The target was an ASCH domain-containing protein from Micrococcales.

Target sequence: MPVQQQVIEFHPRHRAAVLNGTKTLTVRWNEAITVGAAWLAFDPAGREMLDGVVLKIQRFPLNKLTAAAVRAPENTDMAEYVRQLRENYYPSMPTDALLDVVHFRIQGPQHR

Starting minibinder sequence: DDAIVLILYYDDHTIEFKYYPKSGRLEVIIKNEKTGRSVRVSKQADSEERFRRAFLLALRVAAFFMSQR

Folding the sequences together gives this model.
């Protein structure tokens, strides 16, 4: 079987948290992310790709996304969470969208 | 959702861009035809600005991938 790599892009402000392991979850819509190896990209202009792995993907309808599912405090206003996700990242996200909660980690010392 | 497809050939590599207009998703596969290795970029690109950013990401990934050995 041919080896296929995938890429997960993050805002550069998340680089430190991803590197030190405190950020291990990201919420995505309509991005074809699968379990397995992934390059983690932080700088759209730069060439840096860090080695990571997707461990698990949980899929939720918008109205079923819970604070626990995204590791947010239990009193989080999830309607506001979803509204900000739509406004900041996915303005065309429909009301019946399925969200991917992507669990990942960085893999070992980076070779680049 | 029918895809608009563009395939570019460069050296031993193919770069296949697939854009799905109804969902707004851009998928790009860069394949080294000599080794069979490939990389996939998948981004929601439902505006001109998001498309441009996704396209630029795919080009940077292609450059990085092609620089591997």
């Amino acid at each position: 079987m041919p080896v296929q790599q995938q890429v997960i892009e993050f805002h550069p402000r998340h680089r430190a948290a991803v590197l030190n392991g405190t950020k291990t979850l990201t919420v995505r819509w309509n991005e074809a992310i699968t379990v397995g190896a992934a390059w983690l990209a932080f700088d759209p202009a730069g060439r840096e790709m860090l080695d990571g792995v997707v461990l698990k993907i949980q899929r939720f309808p918008l109205n079923k996304l819970t604070a626990a599912a995204v590791r947010a405090p239990e009193n989080t206003d999830m309607a506001e969470y979803v509204r900000q996700l739509r406004e900041n990242y996915y303005p065309s996200m429909p009301t019946d969208a399925l969200l991917d909660v992507v669990h990942f980690r960085i893999q070992g010392p980076q070779h680049r | 959702d029918d895809a608009i497809v563009l395939i570019l050939y460069y050296d031993d590599h193919t770069i296949e861009f697939k854009y799905y207009p109804k969902s707004g998703r851009l998928e790009v596969i860069i394949k080294n035809e000599k080794t069979g290795r490939s990389v996939r970029v998948s981004k929601q690109a439902d505006s001109e600005e998001r498309f441009r950013r996704a396209f630029l990401l795919a080009l940077r990934v292609a450059a990085f991938f092609m620089s591997q050995r």

All structures and binding outcomes here were computed rather than measured.

The predicted effect of S42D+L57R on affinity was strongly detrimental. Binder S42, on strand 4, had hydrogen-bonded to the backbone of target A32. Aspartate lost that bond and put a negative charge near target E31, whose salt bridge with binder K43 disappeared. On the binder's helix, R57 gained a salt bridge with target E9, apparently too little to compensate. The starting design remained the template.

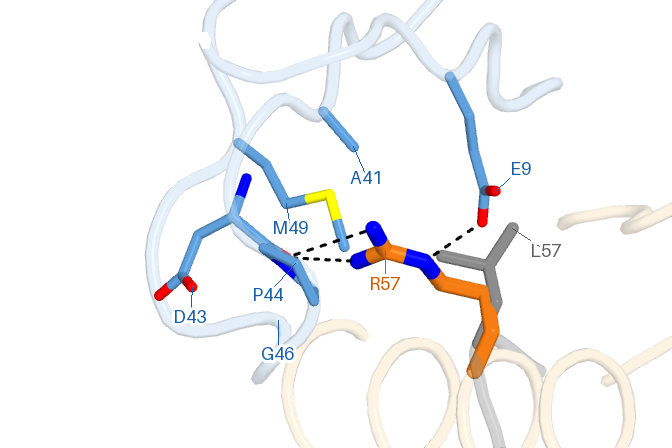
Binder mutation L57R, old side chain gray and new orange, with target residues including E9, D43 and P44 in blue. Throughout, dashed lines are the polar contacts of just the one model drawn; a bond that most other predictions lack is treated as absent in the text.

The S23K+Q44P variant was predicted to gain affinity. Binder loop residue 23 kept its backbone hydrogen bond to target N30, and neighboring G24 added another. On strand 4, proline gave up glutamine's hydrogen bond but rested against target N30, E31 and Y90. Its rigidity may have helped align the backbone, though neither mutation was tested alone. This design became the template.

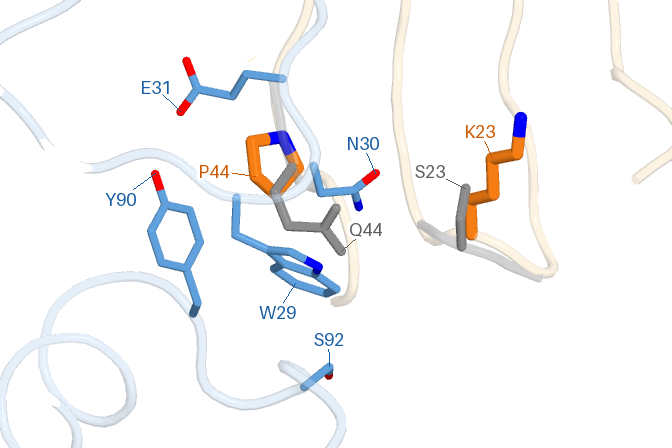
Binder mutations S23K+Q44P with target W29, N30, E31 and Y90.

For R25H+V41I, the computed change in binding was a decrease. On binder strand 3, histidine still hydrogen-bonded to target N30, but binder K23 lost its backbone bond to that residue. Binder I41 met target V7 as valine had. Either the lost bond or the extra bulk could have been responsible.

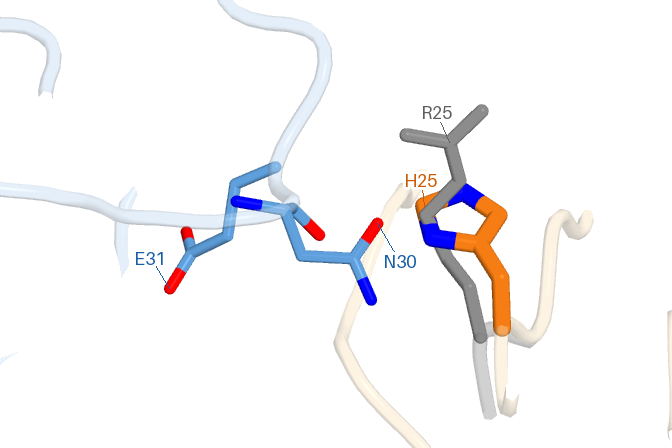
Binder mutation R25H with target N30 and E31.

V39T+Q68Y had a detrimental effect on modelled affinity. Binder V39, on strand 4, had lain against target Q5, Q6 and W39. Threonine added a bond to the Q5 backbone but lost Q6, and its hydroxyl may have suited the tryptophan surface less well than a methyl group. On the helix, binder Y68 found no lasting contact.

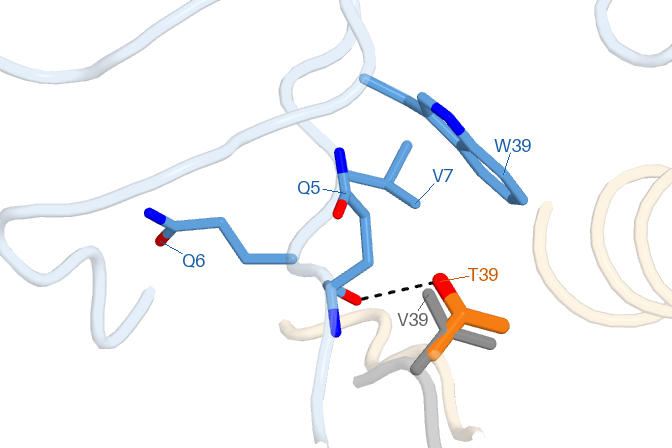
Binder mutation V39T with target Q5, Q6, V7 and W39.

The R25N+S42F variant was expected to lose affinity. Binder N25 kept a hydrogen bond to target N30, while F42 covered target N30, E31 and A32 without serine's bond to A32. Backbone bonds from binder K23 and G24 to target N30, and from binder R40 to target V7, also vanished, suggesting that the chains fitted together less closely.

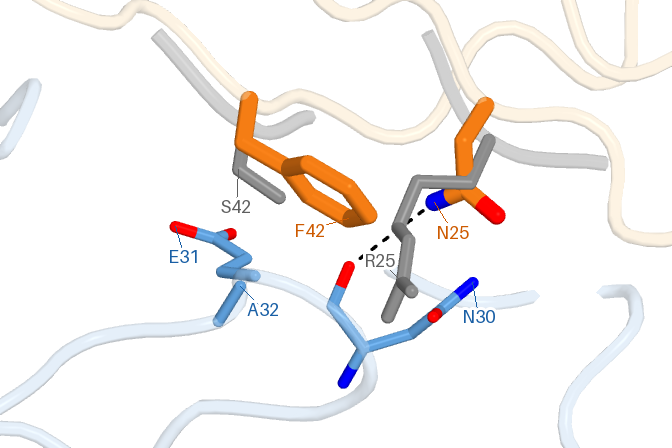
Binder mutations R25N+S42F with target N30, E31 and A32.

The predicted binding change for S42Y+K43H was a decrease. Binder Y42 touched target A32 without bonding to its backbone. Next along strand 4, binder K43 had formed salt bridges with target E9 and E31, which the shorter, mostly neutral histidine did not retain. Both losses plausibly contributed.

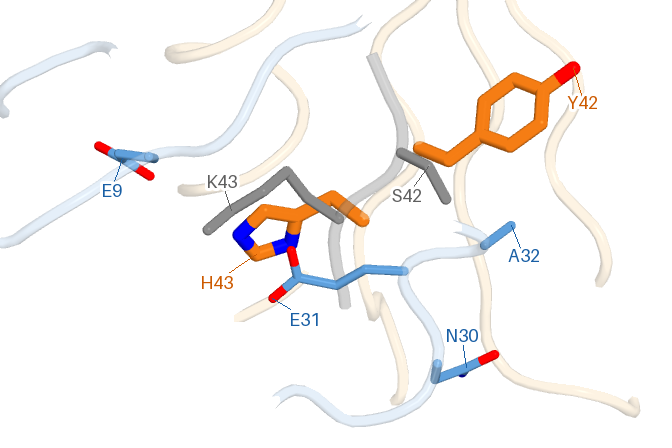
Binder mutations S42Y+K43H with target E9, N30, E31 and A32.

The computed effect of R40F+R50L on affinity was unfavorable. Binder F40 preserved the backbone pairing of strand 4 with target Q5 and V7, but lacked arginine's hydrogen bonds to target Q4 and A32. On the helix, binder R50 had reached target Y89 and P91, whereas leucine made no consistent contact.

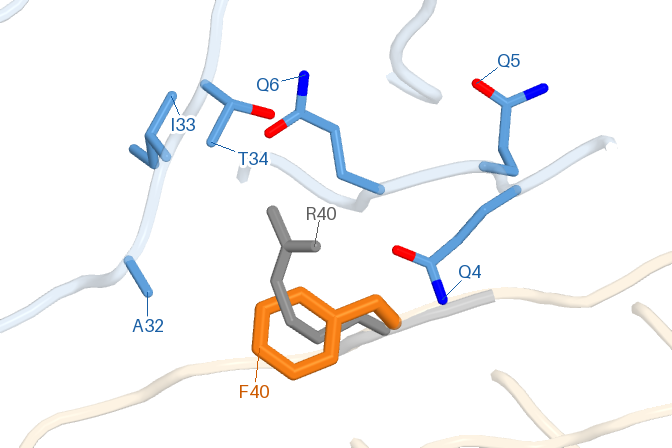
Binder mutation R40F with target Q4, Q5, A32 and T34.

The V61W+F64W variant lost predicted affinity. Both helix positions already touched target W39 and M49. The tryptophans extended that packing, and binder W61 hydrogen-bonded to target E9, yet binder S42 lost its hold on target A32. The larger rings may have shifted the binder away from that part of the site.

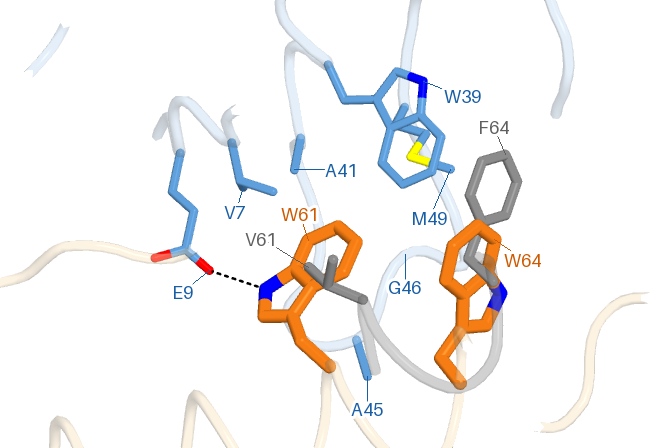
Binder mutations V61W+F64W with target V7, E9, W39 and M49.

For I29F+K43H, modelled binding decreased. Binder I29, on strand 3, had only grazed target Q4, and phenylalanine found no stable partner. Binder H43 again lacked the salt bridges to target E9 and E31, the likelier cause of the decline, despite a new bond between binder Q68 and target R112.

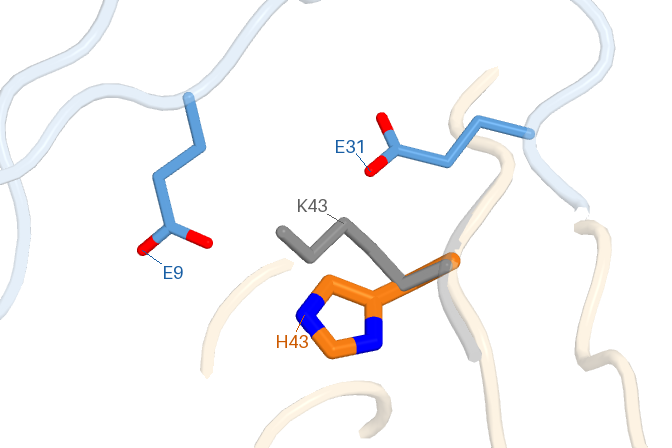
Binder mutation K43H with target E9 and E31.

Essentially no effect on affinity was expected from I29N+G36T. Binder N29 made no persistent contact, and T36, on strand 4, only brushed target P2 and V3. Binder S38 and R40 lost their hydrogen bonds to target Q4, which suggested that those bonds were dispensable. The template stayed unchanged.

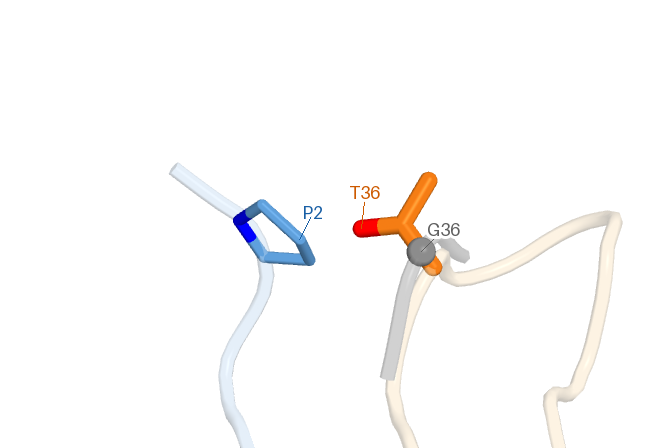
Binder mutation G36T with target P2.

The R25S+I29L variant kept about the same predicted affinity. Serine gave up arginine's hydrogen bond and packing with target N30, while binder L29 stayed at the fringe of target Q4. The backbone bonds from binder K23 and G24 to target N30 survived, and perhaps mattered more than the side chain at 25. Neither mutation was carried forward.

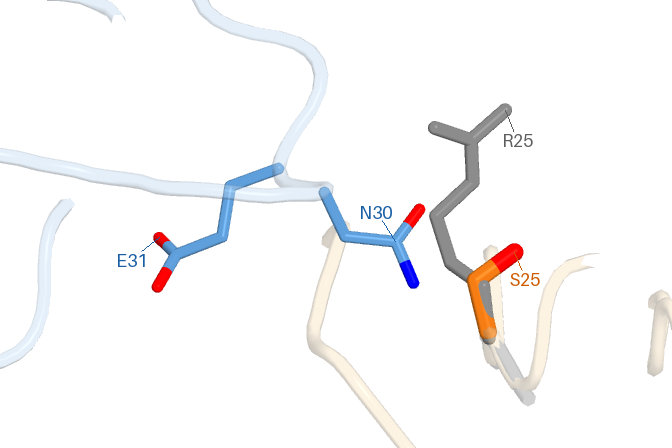
Binder mutation R25S with target N30 and E31.

The computed binding change for R37I+S42G was a large decrease. In the template, these strand 4 positions had made glancing contact with target V3 and a hydrogen bond to target A32, respectively. The variant could not be placed reliably, so its contacts offered no explanation. Glycine removed serine's hydroxyl and may also have loosened the strand.

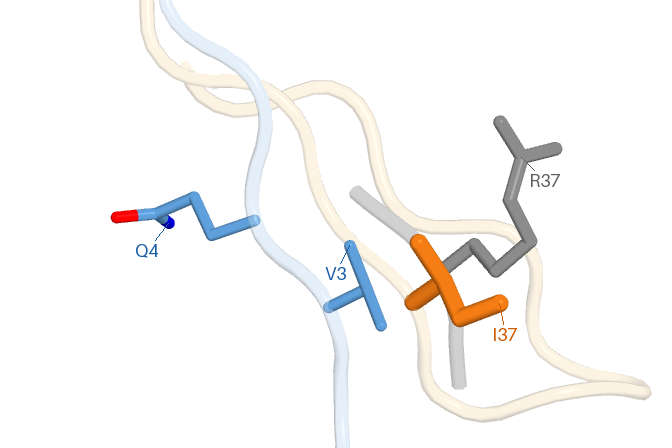
Binder mutation R37I, laid onto the template's pose, with target V3 and Q4.

G36I+R60Q was strongly detrimental to predicted affinity. The binder adopted a different pose, with I36 lacking any regular contact and helix residue 60 meeting target P73 instead of G46. With the whole binder displaced, the contacts did not reveal which mutation was responsible.

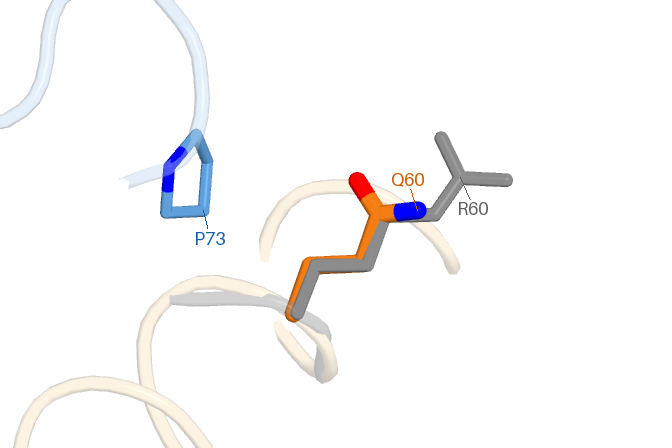
Binder mutation R60Q with target P73, the old binder laid onto the new pose.

The V39Q+F64N variant was predicted to lose much of its affinity. Binder Q39 still lay against target Q5 and W39, but N64 kept only target M49, and binder F65 also lost contact with target W39. Making both positions polar probably weakened the hydrophobic cover over that tryptophan. Binder R60 also came near the like-charged target R47.

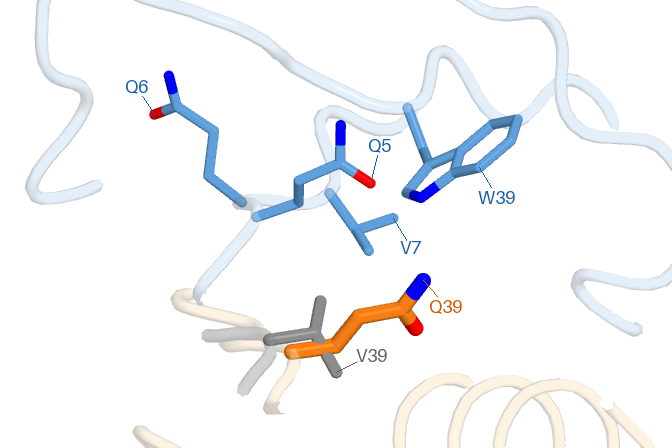
Binder mutation V39Q with target Q5, Q6, V7 and W39.

For K43M+P44L, modelled binding fell sharply. Uncharged methionine could not form the salt bridges to target E9 and E31. Binder L44 touched target W29 and Y90 but left N30 and E31, while the bonds from binder G24 to target N30 and from binder S42 to target A32 disappeared. Both charge pairing and the fit along this target loop seemed to suffer.

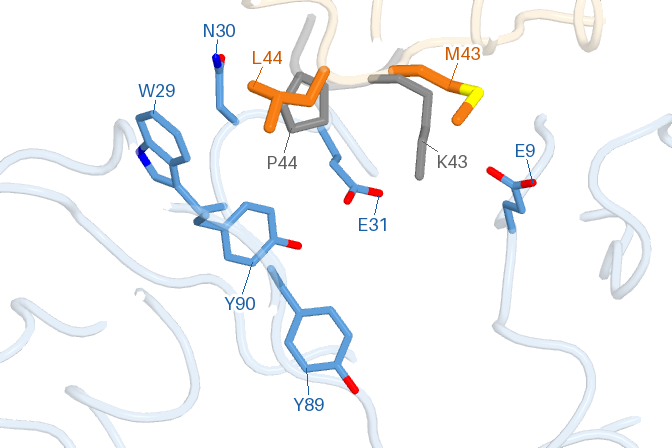
Binder mutations K43M+P44L with target E9, W29, N30, E31 and Y90.

The expected effect of R37D+L57F on affinity was beneficial. Where binder R37 had scarcely reached target V3, aspartate settled against it and hydrogen-bonded to its backbone. On the helix, F57 kept leucine's contact with target E9 and added target V7 and A41, plausibly filling a nonpolar space. Either mutation could have supplied the gain, which came despite losing the hydrogen bonds to target Q4. Both were kept.

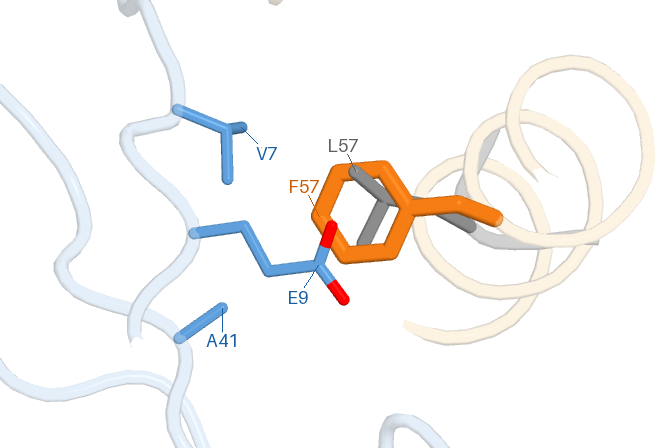
Binder mutation L57F with target V7, E9 and A41.

The best design overall carried S23K+R37D+Q44P+L57F. Its interface was confidently modelled, and it was predicted to bind better than the starting design.

Final sequence: DDAIVLILYYDDHTIEFKYYPKKGRLEVIIKNEKTGDSVRVSKPADSEERFRRAFLFALRVAAFFMSQR

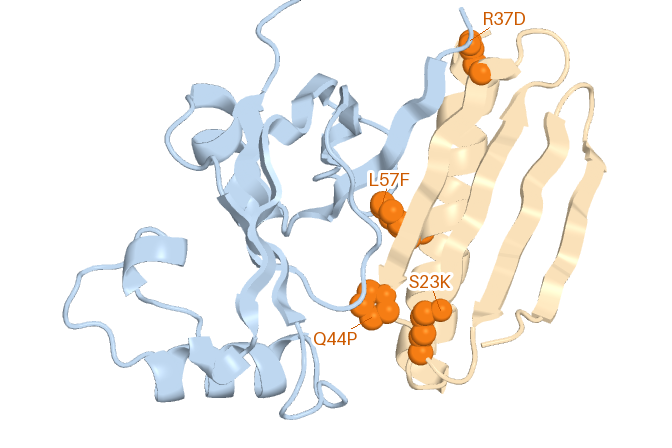
The final complex, target pale blue and binder pale orange, with the side chains of S23K+R37D+Q44P+L57F as orange spheres.

Taken together, the predictions favored a binder whose strand 4 paired, through the backbones of residues 38 and 40, with target V3, Q5 and V7. The preferred polar side chains on that strand were D37 against target V3, R40 and the small S42 bonding to the backbone of target A32, and a positive K43 facing target E9. Binder P44 and the backbones of residues 23 and 24 held target N30, while binder R50 reached target P91. Nonpolar binder residues V39, V41, F57, V61, F64 and F65 covered the target patch formed by V7, W39, A41 and M49.

Because mutations came in pairs, these preferences remained inferences. The predictions tolerated some changes at binder positions 25, 29 and 36, and the loss of hydrogen bonds to target Q4. They disfavored designs that replaced binder S42, removed the charge at 43, made position 39 or 64 polar, or enlarged both 61 and 64 to tryptophan.